Reshaping an antibody Fv against a Roseovarius Lrp/AsnC protein

A glutamate stands out at this site, on a loop just past the end of a helix, where the starting antibody meets it with both a salt bridge and a hydrogen bond. It belongs to the target, an Lrp/AsnC ligand binding domain-containing protein from Roseovarius.

Target sequence: MRCVFVNIRCRPGTTYTVAEKIALRELHSELYSTSGPFDLLLKLYIPEDEDVGKFINDGLLGIDGIERTETTLTFKAF

Starting Fv: VH: EVQLQQSGTVLARPGASVKMSCEASGYEFTSAYNHWLKKRPGQGLEWIGTILDKFGVTSYNQRFKGKAKLTAVTSTSTAYMELSSLTNEDSAVYYCTRRSMTSHPVEMGTYWGQGTTLTVSS VL: DIQMTQTTSSLSASLGDRVTISCRASQDLGFMVTWYQQKPDGTVKLLIYYSSALNSGVPSRFSGSGSGTDYSLTISNLEQEDVANYFCQQFLADKWTFGGGTKLEIK

Structure prediction before any mutation:
């Protein structure tokens, strides 16, 4: 499994509804609300031979209120 | 090893309510998704709803809103489902399942209870 | 509601055969499909998650594929222990739905 982080910007007023829908997808190991330019931070483990972009797009498909995402790939855990 | 033990068979009259339980053993009830399913003879499984104890949230299939109420007690690792205003359409086997997301690829954490049979008759 | 359709309700094959069980969704599910095995005694085992990822302890003769609306479970080198009901499940939206199942028998 590969670890990635997804920052999520939500439409004003939708952050907790978006978080609830993500939680119900059972995709993440961790989900946080954050300060700054994004509203949510999502930690995922992705199968090694899966397309990261496709996995994230499919995992968030149909969730109303997501305006944009920014994915941080990881290479090595210390 | 995780085991889910569901409460026993229920015989009920129309209009009554029933509360059934699903107790997990060998596993702490922490960041798990507890799902409830309905199985009628000759039909596929039907999802009733989910409770996420860690986030304090429930989600219901629209067909079961007002019919089913999901709760959980973390200290006893037990999830509950209450069905109200029973009709013979509620006669079914009801399963609880758990799914957890782990850092490892191996498990969607699927554990199934043995089922609780509910019979609603006059 | 998202519907999951398994048009083949029963399937008969010989030991050592390769079989494919199909599941069609009423909308795009991406990778959000799970396959289960239910043995005749009623016990349920998760075989495949994320449409193609093999669960721990599941023999490598099981594989899953598909995306969008068409998904399949393939069983290679059939063994007697593979006699079971196989059903798909989606978990994309707020609602879970299950296929009606495909019962596999060895002739």
């Amino acid at each position: 499994m590969r670890c990635v982080f997804v920052n999520i910007r939500c439409r004003p007023g939708t952050t907790y509804t978006v978080a609830e829908k993500i939680a119900l997808r059972e995709l993440h190991s961790e989900l946080y609300s954050t300060s700054g330019p994004f509203d949510l931070l999502l930690k995922l483990y992705i199968p090694e031979d899966e397309d990261v972009g496709k996995f994230i797009n499919d995992g968030l498909l149909g969730i109303d209120g997501i305006e944009r995402t920014e994915t941080t790939l990881t290479f090595k855990a210390f | 090893e995780v085991q889910l033990q569901q409460s026993g068979t229920v015989l009920a009259r129309p209009g009554a309510s029933v509360k059934m339980s699903c107790e997990a053993s060998g596993y702490e009830f922490t960041s798990a998704y507890n799902h409830w399913l309905k199985k009628r003879p000759g039909q596929g499984l039907e999802w009733i709803g989910t409770i996420l104890d860690k986030f304090g949230v429930t989600s219901y299939n629209q067909r079961f809103k007002g019919k089913a109420k999901l709760t959980a007690v973390t200290s006893t690792s037990t999830a509950y489902m209450e069905l109200s205003s029973l009709t013979n359409e509620d006669s079914a086997v009801y399963y609880c399942t758990r799914r957890s997301m782990t850092s490892h690829p191996v498990e969607m954490g699927t554990y199934w209870g043995q089922g609780t049979t509910l019979t609603v008759s006059s | 509601d998202i519907q999951m359709t398994q048009t083949t309700s029963s399937l008969s094959a010989s030991l050592g055969d390769r079989v494919t069980i199909s599941c069609r969704a009423s909308q795009d599910l991406g990778f959000m499909v799970t396959w289960y095995q239910q043995k005749p005694d009623g016990t349920v085992k998760l075989l495949i998650y994320y449409s193609s990822a093999l669960n721990s302890g599941v023999p490598s003769r099981f594989s899953g594929s598909g995306s969008g609306t068409d998904y399949s479970l393939t069983i290679s080198n059939l063994e007697q222990e593979d006699v079971a009901n196989y059903f798909c499940q989606q978990f994309l939206a707020d609602k879970w739905t299950f296929g009606g199942g495909t019962k596999l028998e060895i002739k």

Every structure and outcome here is a computer prediction, not a measurement. Binder residues carry H: or L: for the heavy or light chain, and target residues have no prefix. Numbering is sequential along each chain.

Design 1 makes H:A32→S, H:D53→P, H:R99→S and H:P105→S in the starting Fv, our initial working design. The first two positions have no stable target contact; in CDR-H3, H:R99 forms the salt bridge to that glutamate, E26, and H:P105 rests on M1. Predicted binding is weaker, and no reliable pose emerges. Leaving E26 without a positive partner is a plausible cause, though the replacements cannot be separated.

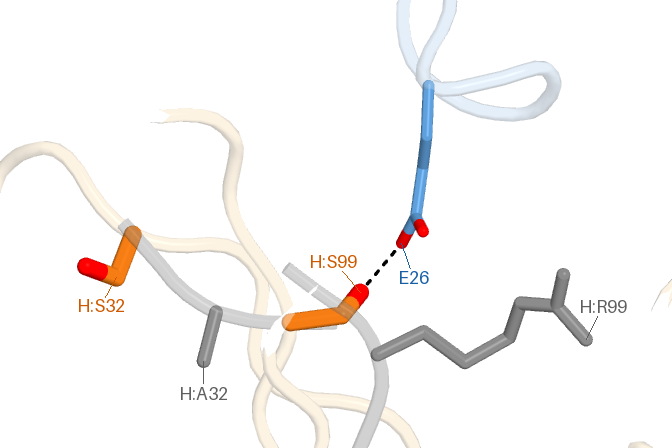
H:R99→S and H:A32→S are shown with E26, with old side chains gray, new ones orange and target residues blue. Only one of the repeated predictions is pictured each time, with dashes for its possible hydrogen bonds; a bond that most other predictions lack is treated as absent in the text.

Design 2 combines H:T58→I, H:M101→V and L:Y50→F. H:T58 grazes E20, H:M101 lies against H28, and L:Y50 in CDR-L2 covers L27, P47 and F55. Predicted binding is about the same, so the working design stays. H:V101 contacts S29, while L:F50 covers the same hydrophobic patch, suggesting that the ring matters more than its hydroxyl here.

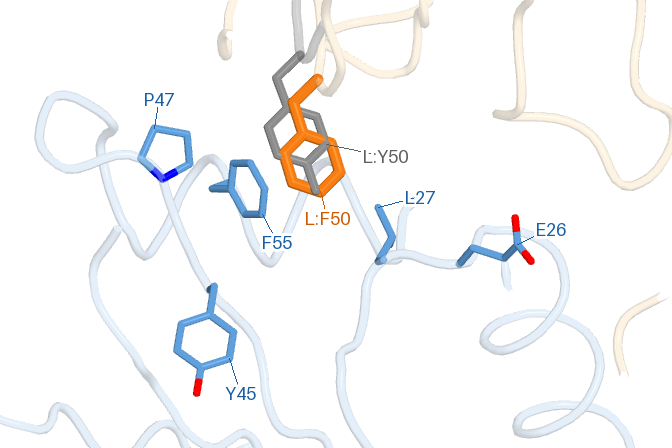
L:Y50→F is shown with L27, P47 and F55.

Design 3 tries H:P105→I, L:F31→S and L:Y50→E. The proline touches M1, L:F31 in CDR-L1 sits against L27, F55, D58 and G59, and L:Y50 shares L27 and F55. The set is predicted to diminish binding. The pose is uncertain, but serine and glutamate are probably poor substitutes for rings on a largely nonpolar surface.

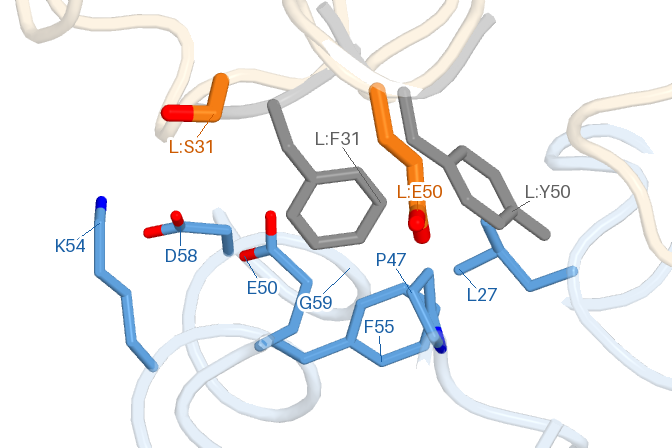
L:F31→S and L:Y50→E are overlaid on the earlier pose near L27, P47 and F55.

Design 4 brings H:Y33→F, H:S59→L, H:P105→K and L:Y50→N. H:Y33 in CDR-H1 hydrogen-bonds to the A23 backbone and touches E26; the others contact L24, M1 and the hydrophobic patch, respectively. Predicted binding weakens, with no dependable structure to inspect. Losing the H:Y33 hydroxyl or the L:Y50 ring could contribute.

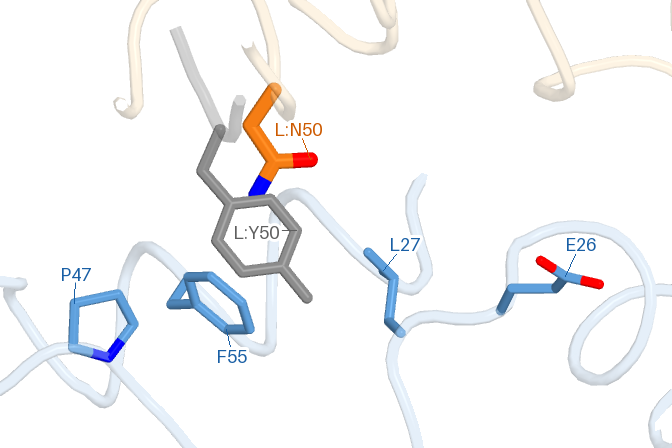
L:Y50→N is shown with E26, L27, P47 and F55.

Design 5 makes H:R99→I, H:M101→I and L:A93→L, replacing the E26 salt bridge partner, a contact with H28 and a faint touch on R25. Predicted binding is weaker and the placement unclear. Isoleucine cannot balance the charge of E26, which may explain the loss.

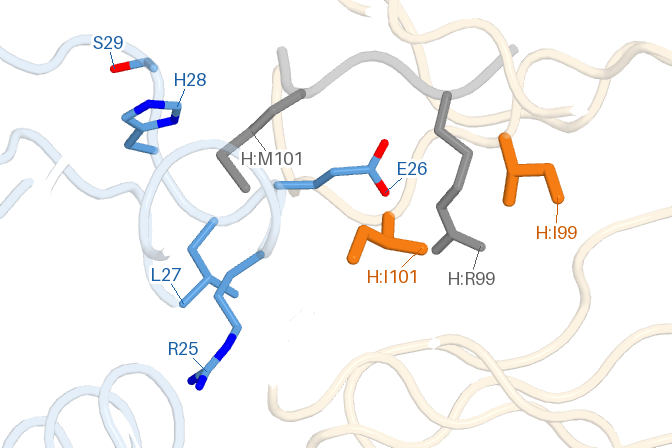
H:M101→I and H:R99→I are overlaid on the earlier pose near E26 and H28.

Design 6 tests H:R99→K at the salt bridge, with H:S103→A and L:G30→D at residues that only brush Y45 and D58. These are predicted to diminish binding, leaving no trustworthy pose. Lysine keeps the charge but may miss arginine's geometry, and the new aspartate could repel D58.

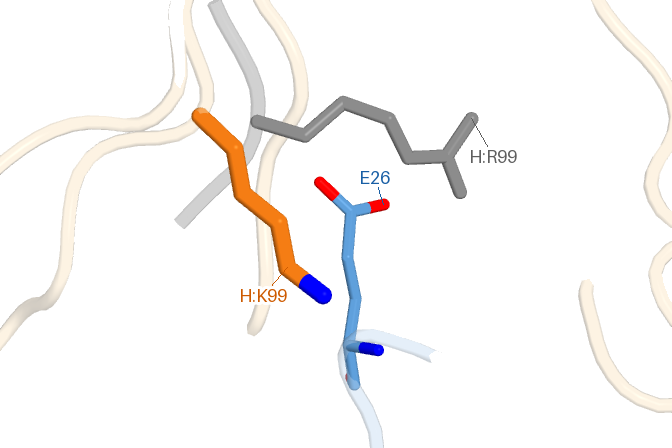
H:R99→K is overlaid on the earlier pose beside E26.

Design 7 combines H:H35→Y, H:L52→F, L:D28→F and L:F31→V. H:H35 hydrogen-bonds to E26, the next two skim A23 and L61, and L:F31 lies on the hydrophobic patch. Weaker binding is predicted. With the pose unresolved, crowding near E26 and valine's shorter reach are only guesses at the cause.

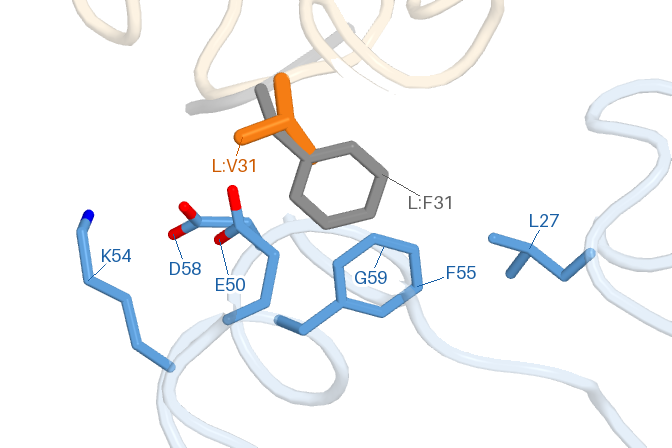
L:F31→V is shown with L27, F55, D58 and G59.

Design 8 pairs H:Y33→W with L:G30→Y. The tyrosine contacts A23 and E26, while the glycine just reaches D58. Predicted binding drops, and the complex has no well-defined arrangement. Both replacements add bulk, so either might be too large for its space.

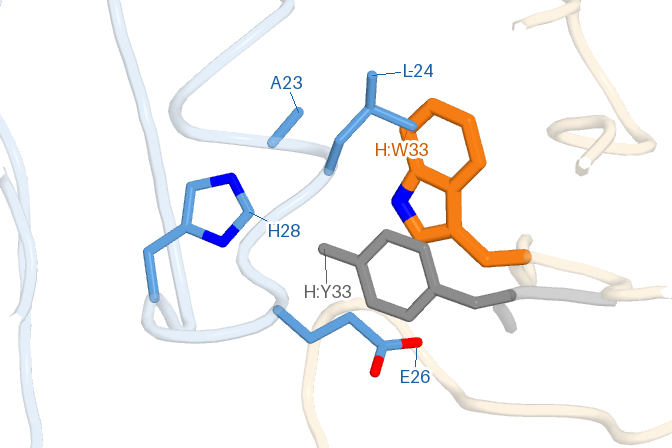
H:Y33→W is overlaid on the earlier pose near A23, E26 and H28.

Design 9 makes H:S59→D, H:R99→W, L:G30→L and L:F31→Y, at positions facing L24, E26, D58 and the hydrophobic patch, respectively. Predicted binding is weaker, again without a credible pose. E26 losing its charged partner is a likely factor, so this says little about L:Y31 itself.

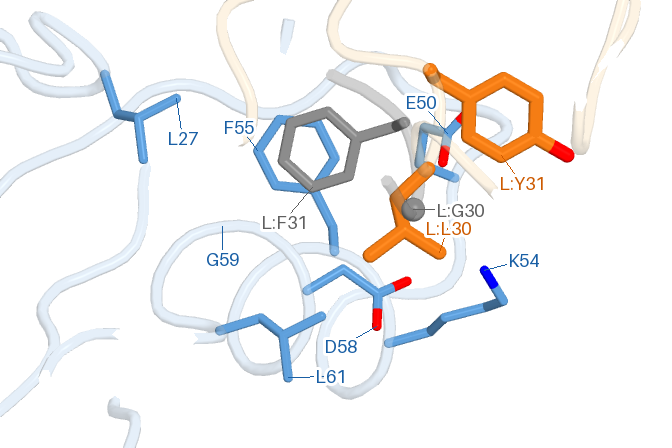
L:F31→Y and L:G30→L are shown with L27, F55 and D58.

Design 10, still built on the starting Fv, makes H:P105→T and H:V106→G in CDR-H3. The proline rests on M1, and the valine has no lasting contact. The pair is predicted to boost binding and enters the working design. Both new residues merely graze M1 and Y45, but H:M101 now meets Y45, and H:S103 touches E30 and bonds through its backbone to K43. Although H:Y33 loses its packing against E26 and L:L92 against L61, a more flexible loop may let neighboring residues settle better.

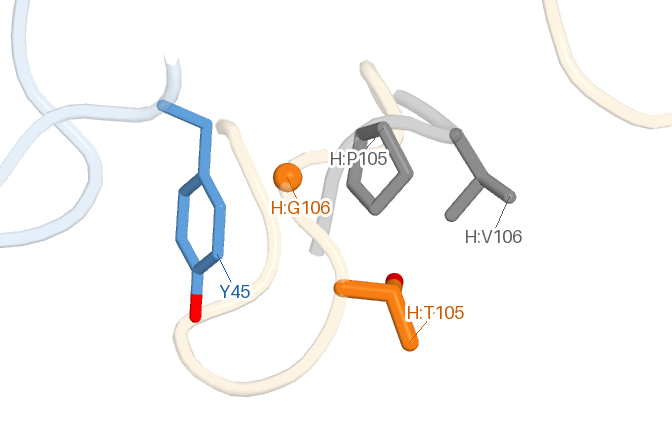
H:P105→T and H:V106→G are shown near Y45, with the old binder overlaid on the new pose.

Design 11 tries L:Y49→L in the framework and L:L92→F in CDR-L3. In the working design, L:Y49 hydrogen-bonds to the E26 backbone, and the L:L92 backbone bonds to R25. Predicted binding hardly moves, and neither replacement is kept. L:L49 only brushes M1, while L:F92 retains the R25 bond, presumably because it needs no particular side chain. Packing gained elsewhere may offset the lost bond.

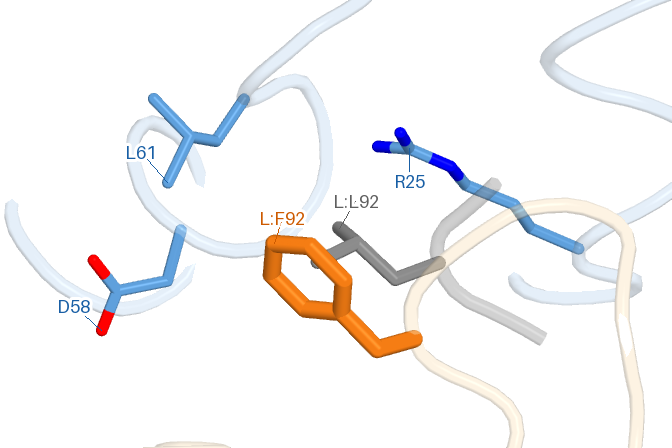
L:L92→F is shown with R25, D58 and L61.

Design 12 pairs L:A53→V, at a CDR-L2 position with no stable contact, with L:L92→Y, at the backbone bond to R25. Predicted binding is stronger, and both carry forward. L:V53 reaches P47, and L:Y92 keeps the bond while leaning on L61. Either addition could help by burying more nonpolar surface.

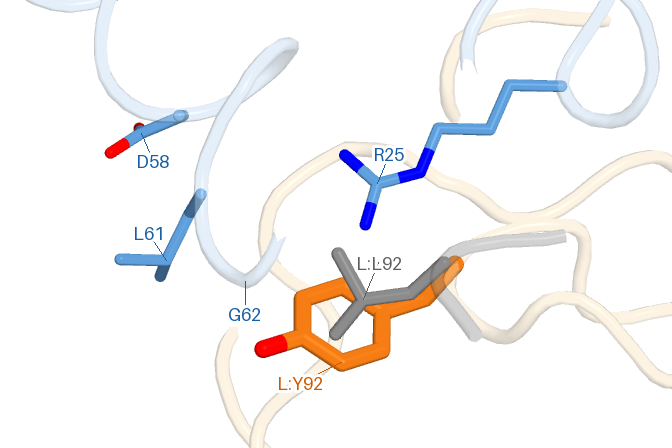
L:L92→Y is shown with R25, D58, L61 and G62.

Design 13 combines H:K54→V, H:R99→S, H:T102→I and H:M108→R. H:K54 has no regular partner, H:R99 holds the E26 salt bridge, H:T102 skims S29 and Y45, and H:M108 grazes E26. Together they are predicted to boost binding, and all are kept. H:R108 takes over the salt bridge and also bonds to the E26 backbone, while H:S99 hydrogen-bonds to E26. H:I102 makes light contacts, H:Y33 engages H28, and H:H104 meets Y45, although H:S103 loses E30 and K43. Unlike the earlier sets that remove H:R99, this one supplies another arginine, which probably explains the difference.

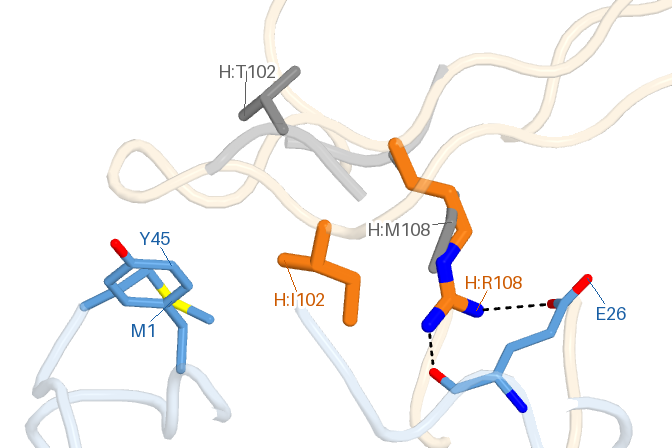
H:T102→I and H:M108→R are shown with M1, E26 and Y45, with the old binder overlaid on the new pose.

Design 14 makes H:F55→L, H:S103→P, L:M32→G and L:F91→S. H:F55 lies on A19 and A23, H:S103 brushes M1 and Y45, L:M32 contacts R25 and G59, and L:F91 rests on R25. Predicted binding is weaker. H:L55 shifts to Y16, H:P103 grazes E30, and L:S91 bonds to E26 and the R25 backbone, but L:G32 loses touch with the target. The missing methionine packing, or a proline stiffening CDR-H3, may outweigh the new bonds.

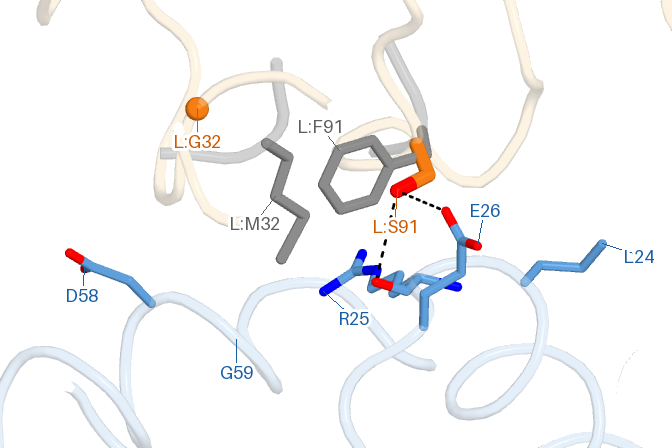
L:F91→S and L:M32→G are shown with R25, E26 and G59.

Design 15 tries H:V57→L, L:S51→K and L:F91→S. H:V57 in CDR-H2 touches E20, L:S51 has no stable contact, and L:F91 rests on R25. Stronger binding is predicted, making this the working design. L:S91 still meets R25, and neither H:L57 nor L:K51 holds a contact. H:S59 gains packing and a hydrogen bond with E20, which may help, but the replaced residues' own contacts do not explain the gain.

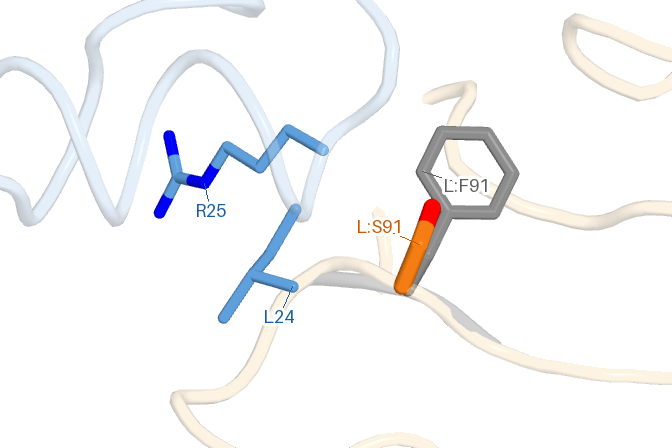
L:F91→S is shown with L24 and R25.

Design 16 combines H:Y33→F, H:F55→I and H:S99→N. Here H:Y33 lies against A23 and H28 and hydrogen-bonds to the latter, H:F55 has no firm contact, and H:S99 only grazes E26. The combination is predicted to diminish binding. H:F33 keeps A23 but loses H28, H:I55 meets Y16, and H:N99 finds no partner. The missing hydroxyl is a reasonable suspect, though it is never tested alone.

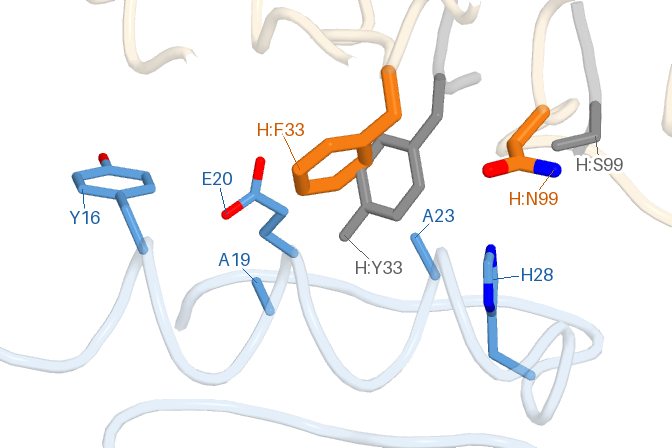
H:Y33→F and H:S99→N are shown with A23 and H28, with the old binder overlaid on the new pose.

Design 17 makes H:F55→Y, H:L57→E and L:Y50→R. Only L:Y50 has consistent contacts, covering P47 and F55 and bonding to the L27 backbone. Predicted binding comes out weaker. L:R50 bonds to the L27 and Y45 backbones and still touches F55, but both it and L:V53 lose P47. The extra bond may not repay that packing, and H:E57 could be unfavorable near E20.

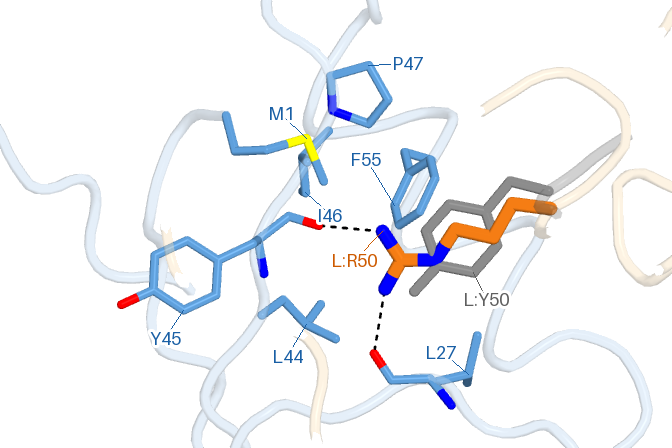
L:Y50→R is shown with L27, Y45, P47 and F55.

The best overall is design 15, with a confidently modelled interface and far stronger predicted binding than the start. It carries H:K54→V, H:V57→L, H:R99→S, H:T102→I, H:P105→T, H:V106→G, H:M108→R, L:S51→K, L:A53→V, L:F91→S and L:L92→Y.

Final Fv: VH: EVQLQQSGTVLARPGASVKMSCEASGYEFTSAYNHWLKKRPGQGLEWIGTILDVFGLTSYNQRFKGKAKLTAVTSTSTAYMELSSLTNEDSAVYYCTRSSMISHTGERGTYWGQGTTLTVSS VL: DIQMTQTTSSLSASLGDRVTISCRASQDLGFMVTWYQQKPDGTVKLLIYYKSVLNSGVPSRFSGSGSGTDYSLTISNLEQEDVANYFCQQSYADKWTFGGGTKLEIK

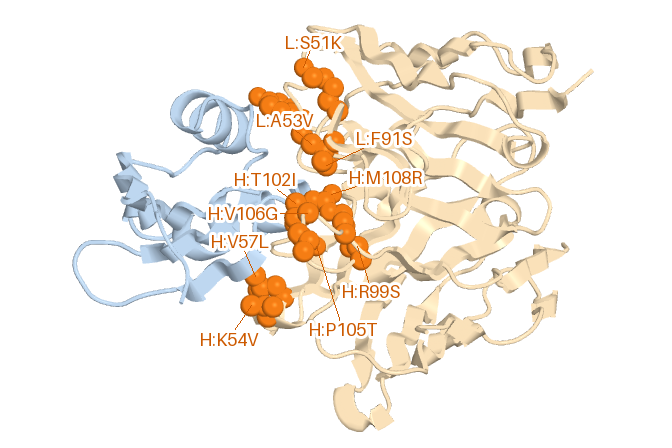
The final complex has the target in pale blue and the binder in pale orange, with side chains that differ from the start as orange spheres.

The predictions favor a binder that gives E26 an arginine, from H:99 or, as in the best design, H:108. Beside it, the L27, P47 and F55 patch suits aromatic rings at L:31 and L:50, with a small hydrophobic residue at L:53. Tyrosine at H:33 offers H28 both packing and a hydrogen bond. Along the helix, L:M32 and L:Y92 hold R25, L:D94 pairs with K21, and H:S59 bonds to E20. Threonine and glycine at H:105 and H:106 are favored as a pair, perhaps for flexibility.

The predictions disfavor sets that leave E26 without arginine, trade the light-chain rings at L:31 or L:50 for small or charged side chains, replace H:Y33, or strip L:M32 to glycine. Because the replacements come in groups, each single-position preference remains an inference.